# Mutating a minibinder against TonB

The starting design was a helical minibinder of 64 residues. Its target was the energy transducer TonB from Rugamonas, in a sequence that may represent one domain of the protein.

Target: MSLLAGLLTSCYRQPTVLPPPPVTRAPAPAPTPAPGTRQAANLDDYKIQVARHIVAANPKQIFYGTLPPMLPAIVVLDFTIDSNGNIGNLRVHRSRDEDASSIAMNAVRQAEPLPRPGALLRGRHLAVTETFLFNRDYQFQLRTLAGPQ

Starting design: QRPRISEAVVERYIDSFDPDELRASFSGAVGGSDDLEALKRFVRENANSNDELYDLIARDAAAA

The predicted pose of the binder on its target:
Amino acid sequence: MSLLAGLLTSCYRQPTVLPPPPVTRAPAPAPTPAPGTRQAANLDDYKIQVARHIVAANPKQIFYGTLPPMLPAIVVLDFTIDSNGNIGNLRVHRSRDEDASSIAMNAVRQAEPLPRPGALLRGRHLAVTETFLFNRDYQFQLRTLAGPQ
Amino acid sequence: QRPRISEAVVERYIDSFDPDELRASFSGAVGGSDDLEALKRFVRENANSNDELYDLIARDAAAA
């Protein structure tokens, strides 16, 4: 007489769920190509490459994650980029904070030379505008790379 | 007791922004809204009651 003990079958087989993808912070900056090795297909892609290059050159001054509800400082810079990625005519277009302006201008200069504009260059210089979004610790994100709230 | 920021000072502050600058500065405080009138209304309604906003407006007015 076989006594079948009622085994509670613990199915340890849970539904196979792929592990959640690693939480992706703001994308790591793409490796900056050497000048002249790769050209962006359009101006929007080029502005992303430039912004990533600036971030890569200034790792201690970047904050990650969501923007603060109110930004204590915003700096809008205008500058030009020549065929070699050299910066010209760097100026503050709009700012309310002189210290943030100095930090933003230094961050752009630290990133020189920028990626070469290649075929996007129509004359001697390509004009670019970038906006620096500062937190209260004078760290920044670039508007070109800032994610949704 | 800090001075009240007048409506005229608040309006000059708001009017000094480009639309994109206003969105970038304040959209997070209004649930990510890009509605300019909602952003302006937030600034008007909170200028004297929100300490951080008060300080931003007062600093801007002093620099003018």

Every structure and binding outcome described here was computed, and none was measured.

The binder sat across a nonpolar loop and a positively charged patch. At the loop, binder residues Phe26, Phe42, Glu52 and Leu53 surrounded target Met70, while Leu56 and Arg59 met target Pro72. The backbones of binder Ser25 and Ala29 hydrogen-bonded to those of target Leu71 and Pro69. At the patch, binder Ser16, Phe17, Asp18, Glu21 and Asp60 engaged target Arg94 and Arg96.

Each step mutated the baseline, meaning the best design so far. Mutations came in pairs, so explanations involving either one alone are inferences.

## Step 1: S16A and L56F

Against the baseline, the S16A/L56F variant lost heavily on predicted affinity. Binder Ser16 had hydrogen-bonded to target Arg94 and Arg96, and Leu56 had rested on target Pro72. The variant could not be placed reliably. Alanine lacks serine's hydroxyl, and a rigid ring may have fitted poorly against the proline.

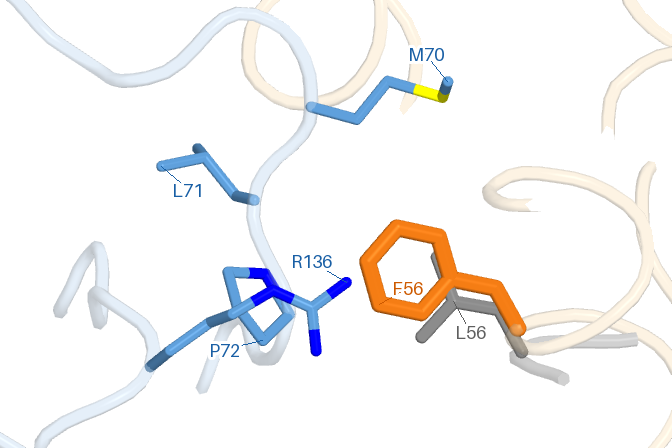
L56F beside target Met70, Leu71, Pro72 and Arg136, with the old side chain gray, the new one orange and target residues blue. Here and below, any dashes link polar atoms that lie close in one sampled model; only those that persist from model to model count as bonds in the text.

## Step 2: Y13W and F42Y

The Y13W/F42Y variant's affinity was estimated to be far lower than the baseline's. Binder Tyr13 had only grazed target Arg96, whereas Phe42 had lain against target Met70. No dependable complex emerged. A hydroxyl may have been costly in the nonpolar surroundings of the methionine, or tryptophan may have disturbed the binder's first helix.

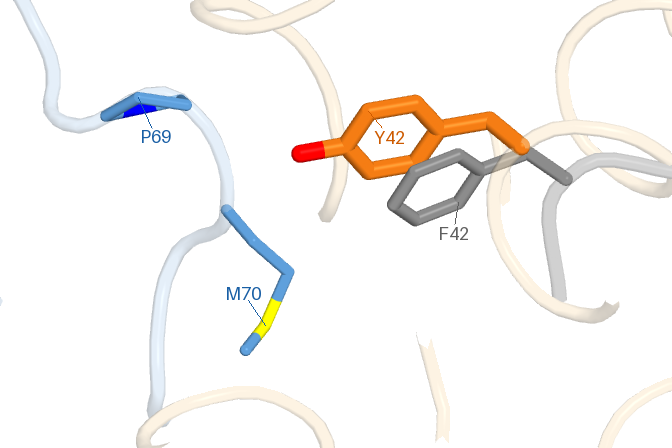
F42Y beside target Pro69 and Met70.

## Step 3: D18T and R59K

With D18T and R59K, the modelled association seemed to hold. Binder Thr18 gave up aspartate's salt bridge to target Arg94, and Glu21 lost its bridge to target Arg96. Binder Lys59 exchanged a hydrogen bond to the target's Pro72 backbone for a salt bridge with Asp97 and a hydrogen bond to Tyr138. Gains and losses plausibly cancelled, and the starting design remained the baseline.

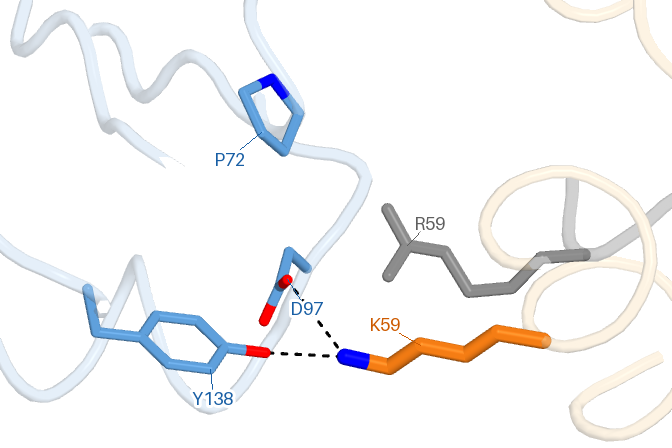
R59K beside target Pro72, Asp97 and Tyr138.

## Step 4: F42M and N50S

For the F42M/N50S variant, binding was predicted to deteriorate. Binder Met42 scarcely reached target Met70, which phenylalanine had pressed against, while position 50 remained marginal. The loss of a broad aromatic surface was a likely cost.

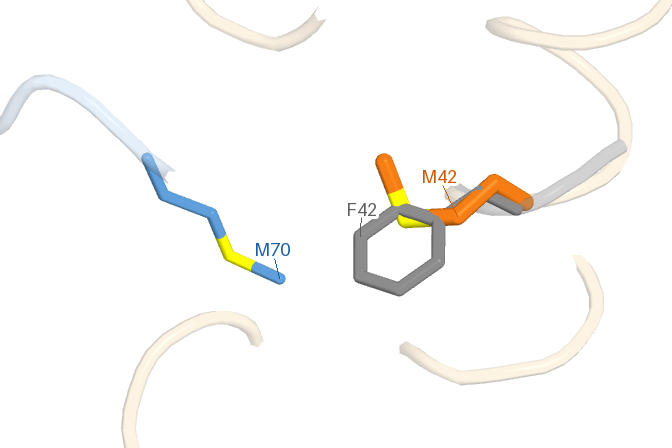
F42M beside target Met70.

## Step 5: D18R and G28F

In the D18R/G28F variant, the computed bond with the target was much weaker than in the baseline. Binder Asp18 had paired with target Arg94, and Gly28 had brushed target Pro69. The new arrangement was uncertain, but arginine could have repelled Arg94, and phenylalanine could have crowded the target loop.

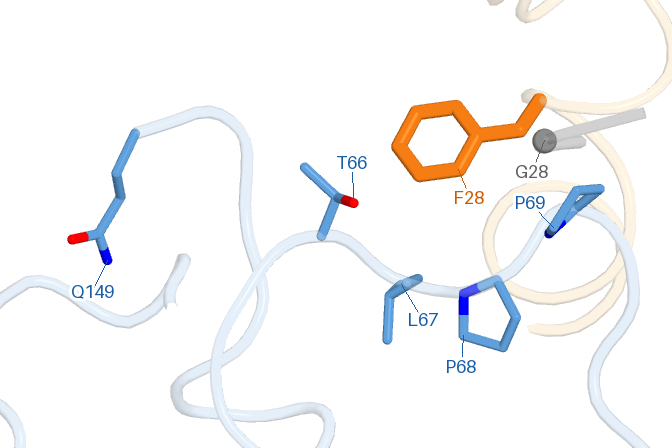
G28F beside target Thr66, Leu67, Pro68, Pro69 and Gln149.

## Step 6: L56M and A64Q

As a result of L56M and A64Q, predicted affinity increased greatly. In the binder's fourth helix, Met56 kept leucine's contact with target Pro72 and also reached Met70, while binder Arg59 gained a hydrogen bond to target Tyr138. A flexible, unbranched chain may have followed the loop's contour better. Binder position 64 made no lasting contact before or after, although its effect was not tested separately. Both mutations entered the baseline.

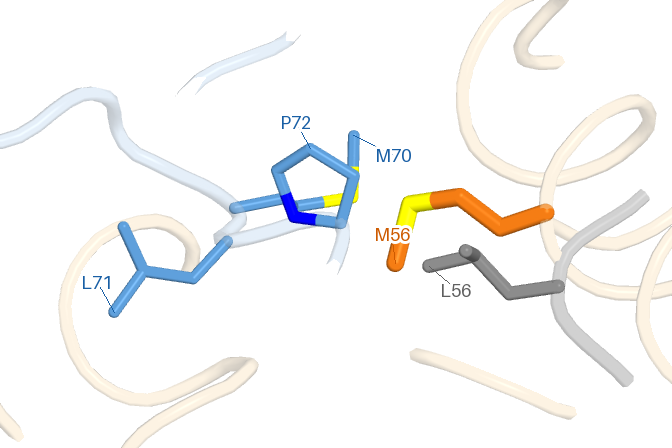
L56M beside target Met70, Leu71 and Pro72.

## Step 7: V30S and N50L

Against the new baseline, the V30S/N50L variant lost badly on computed affinity. Both positions lay in binder loops, where Val30 had made no persistent target contact and Asn50 had only skimmed target Met70. The variant had no trustworthy placement, and those sparse contacts did not explain the loss.

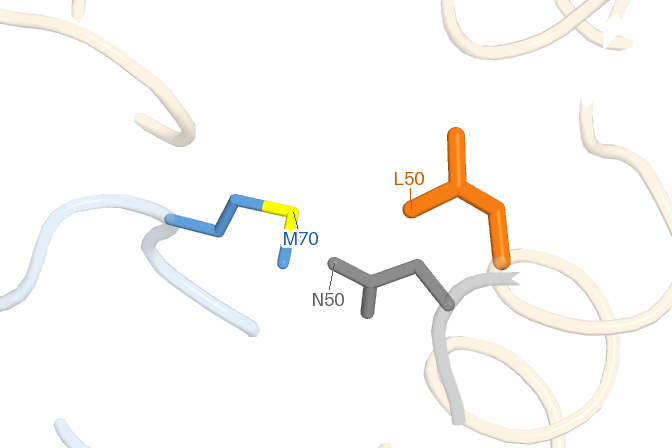
N50L beside target Met70, with the designs superimposed.

## Step 8: A24G and S25N

The A24G/S25N variant's affinity was estimated to be far below the baseline's. Binder Asn25 kept the backbone hydrogen bond to target Leu71 and bonded to it through the side chain too. Position 24 stayed peripheral, and binder Asp18 lost packing against target Arg94. Glycine may have destabilized the second helix by more than the added bond could repay.

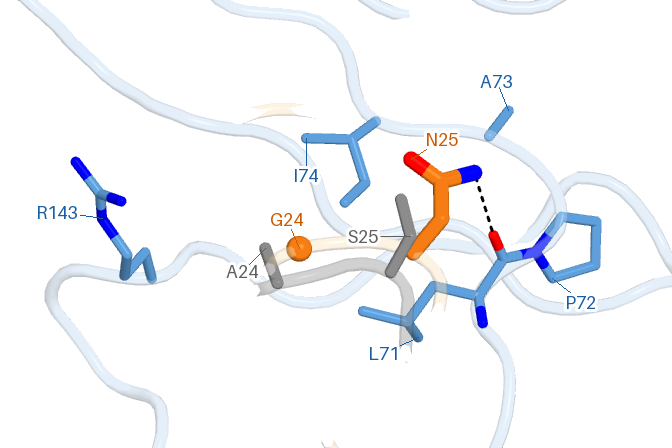
S25N and A24G beside target Leu71, Pro72, Ala73, Ile74 and Arg143.

## Step 9: G28Q and M56W

With G28Q and M56W, the modelled association seemed to deteriorate sharply. Binder Gln28 settled against target Pro69, Trp56 added contact with target Leu71, and Glu52 gained a salt bridge to target Arg136. However, binder Arg59 lost its links to target Asp97 and Tyr138. The added bulk may have bought contacts by displacing more useful ones.

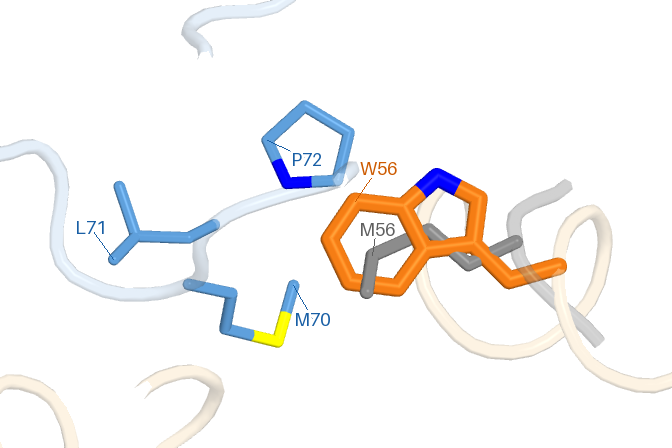
M56W beside target Met70, Leu71 and Pro72.

## Step 10: D18Y and F26Y

For the D18Y/F26Y variant, binding was expected to deteriorate greatly. Binder Tyr18 still lay against target Arg94 but could not form aspartate's salt bridge. Binder Tyr26 still met target Met70, possibly at the price of burying a polar hydroxyl.

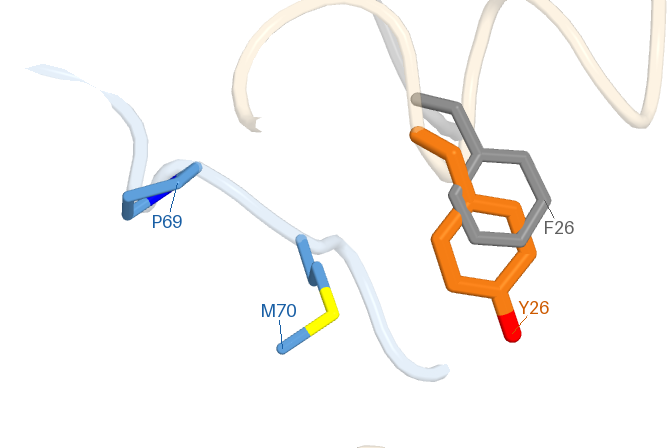
F26Y beside target Pro69 and Met70.

## Step 11: A24L and E52F

In the A24L/E52F variant, the predicted bond with the target was stronger than in the baseline. Binder Ala24 had hardly reached the target, but leucine extended to target Ile74, Leu133 and Arg143. Binder Phe52 retained contact with target Met70 and Arg136 and added Pro72, while binder Asp20 gained a salt bridge to target Arg143. Fuller coverage of nonpolar surface probably helped. Both mutations were carried forward.

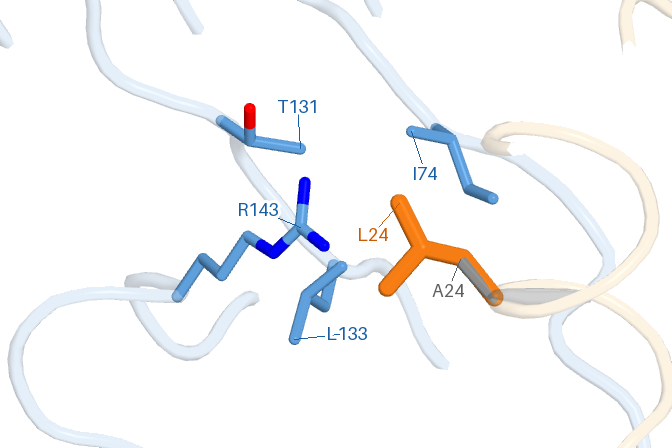
A24L beside target Ile74, Thr131, Leu133 and Arg143, with the designs superimposed.

## Step 12: E21L and A29E

As a result of E21L and A29E, computed affinity decreased steeply. Binder Glu21 had formed salt bridges with target Arg94 and Arg96, and Ala29 had nestled against target Pro69. No reliable structure of the complex resulted. The pair removed a charge where the target complemented it and introduced one beside a nonpolar ring, and either could have hurt.

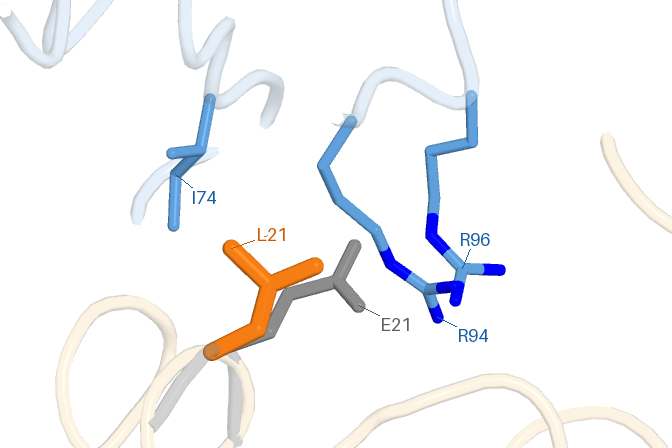
E21L beside target Ile74, Arg94 and Arg96, with the designs superimposed.

## Step 13: S25V and F26G

Against the baseline, the S25V/F26G variant lost on predicted affinity by a wide margin. Binder Val25 kept its backbone bond and added contact with target Met70 and Ile74. Gly26, however, retained little of phenylalanine's contact with that methionine, and binder Phe52 lost it too. Removing the ring probably opened the cluster around target Met70.

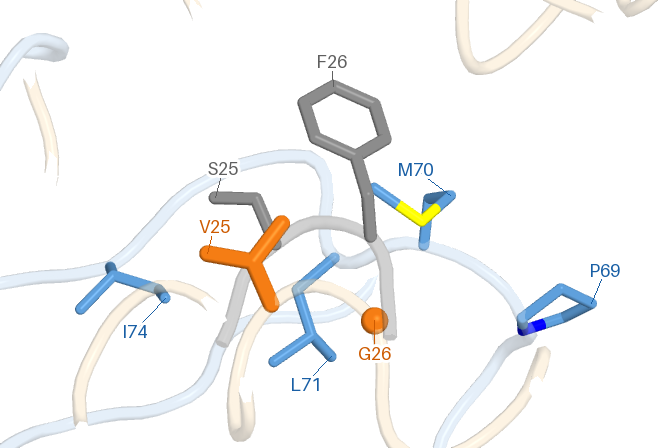
S25V and F26G beside target Pro69, Met70, Leu71 and Ile74.

## Step 14: E7R and L24Y

The E7R/L24Y variant's affinity was estimated to be much lower than the baseline's. Binder Tyr24 hydrogen-bonded to target Arg143 but lost leucine's contact with target Leu133, and binder Asp20 lost its salt bridge to Arg143. Tyrosine may have been the wrong shape for this site. Binder position 7 had no stable target contact, though its charge reversal could have acted indirectly.

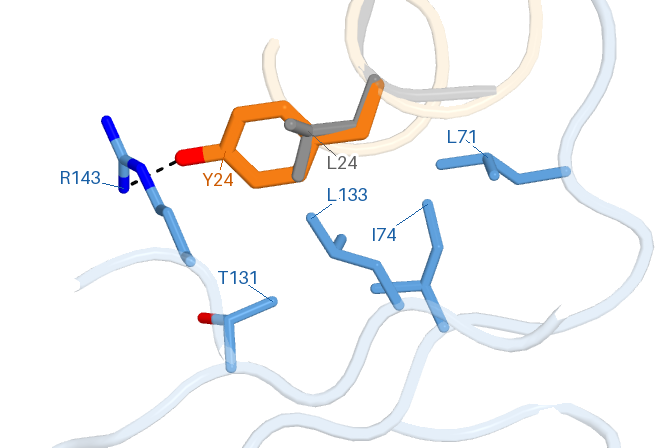
L24Y beside target Leu71, Ile74, Thr131, Leu133 and Arg143.

## Step 15: D18L and S25M

With D18L and S25M, the modelled association seemed to improve. By then binder Asp18 made only glancing contact with target Arg94, whereas leucine packed against it, plausibly along the arginine's hydrocarbon stem. Binder Met25 preserved the backbone bond to target Leu71 and may have steadied the helix. At target Arg96, binder Ser16 traded a backbone hydrogen bond for packing, and Glu21 lost its salt bridge. Both mutations joined the baseline.

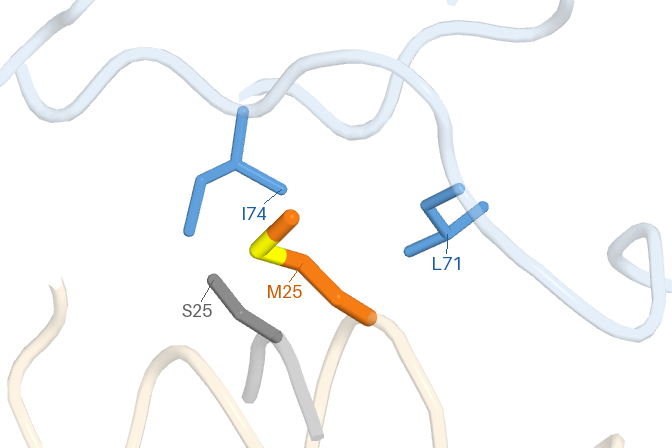
S25M beside target Leu71 and Ile74.

## Step 16: F17Q and F42L

For the F17Q/F42L variant, binding was predicted to worsen. Binder Phe17 had leaned on target Arg96, which glutamine only grazed, and Leu42 failed to maintain phenylalanine's contact with target Met70. Both rings apparently supplied surface that their replacements could not.

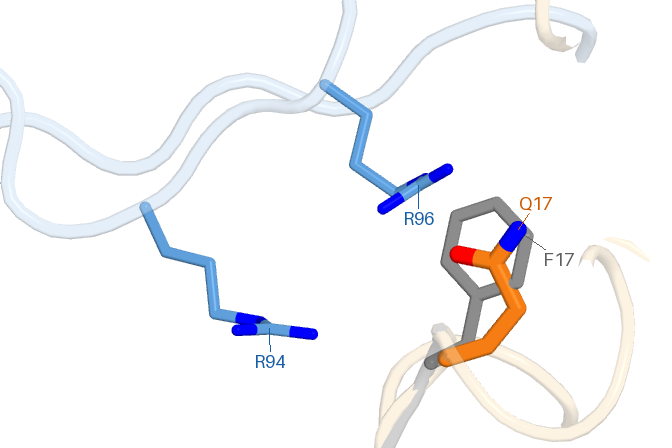
F17Q beside target Arg94 and Arg96, with the designs superimposed.

## Step 17: E21A and G28W

In the E21A/G28W variant, the computed bond with the target was far weaker than in the baseline. Binder Glu21 had touched target Ile74 and paired with target Arg94, while Gly28 had lain just within reach of target Pro69. The variant's position was unresolved, but lost charge pairing and crowding at the loop were both plausible causes.

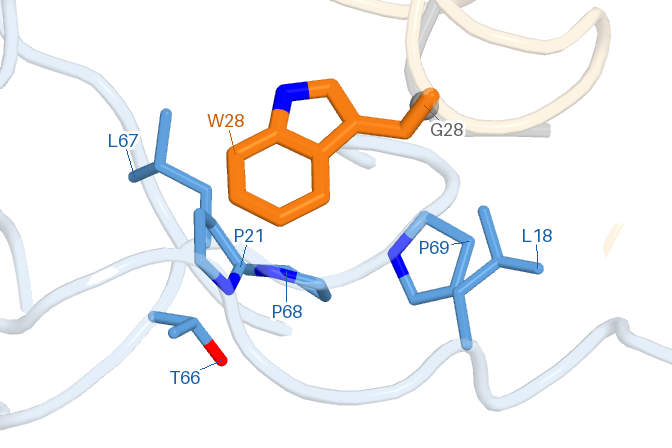
G28W beside target Thr66, Leu67, Pro68 and Pro69, with the designs superimposed.

## Step 18: S16T and L18F

As a result of S16T and L18F, predicted affinity decreased greatly. Binder Thr16 kept serine's hydrogen bonds but not its packing against target Arg96, and Phe18 still met target Arg94. Farther away, binder Leu24 lost contact with target Leu133. The larger side chains may have shifted the binder, though these modest changes only partly explained so large a loss.

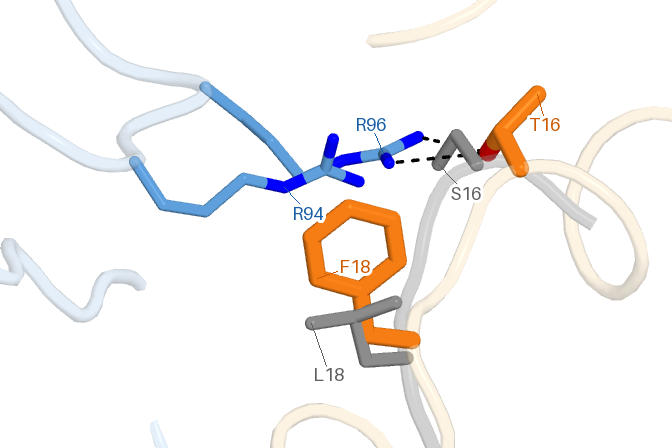
S16T and L18F beside target Arg94 and Arg96.

## The design with D18L, A24L, S25M, E52F, L56M and A64Q

The best design came from step 15 and included the mutations of steps 6 and 11. It was predicted to bind far better than the starting design, and its interface was modelled with confidence.

Final design: QRPRISEAVVERYIDSFLPDELRLMFSGAVGGSDDLEALKRFVRENANSNDFLYDMIARDAAAQ

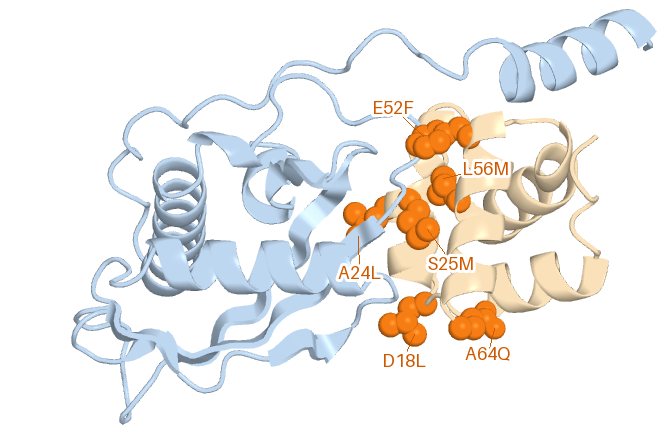
The whole final complex, with the target pale blue, the binder pale orange and side chains that differ from the start as orange spheres.

## What this target wants from a binder

The predictions favored a nonpolar enclosure for target Met70, built from binder Phe26, Phe42, Phe52, Leu53 and a flexible Met56, with Phe52 and Met56 also covering target Pro72. The backbones of binder Met25 and Ala29 held the same loop through hydrogen bonds. Leucine suited binder position 24, against target Leu133 and Arg143, and position 18, against target Arg94.

Around this packing, the predictions favored complementary charges. Binder Asp20, Glu21 and Asp60 faced target Arg143, Arg94 and Arg96, respectively, and binder Arg59 met target Asp97, Asp99 and Tyr138. A small hydroxyl side chain at binder position 16 and an aromatic ring at 17 completed the contact with target Arg96.

The disfavored variants replaced binder Ser16, Glu21 or the phenylalanines at 17, 26 and 42, enlarged Gly28, put glycine at 24 or 26, or placed aromatic rings at 18, 24 or 56. Each warning rests on paired mutations. Taken together, the predictions favored side chains that added nonpolar contact while leaving the enclosure around target Met70 and most of the polar network intact.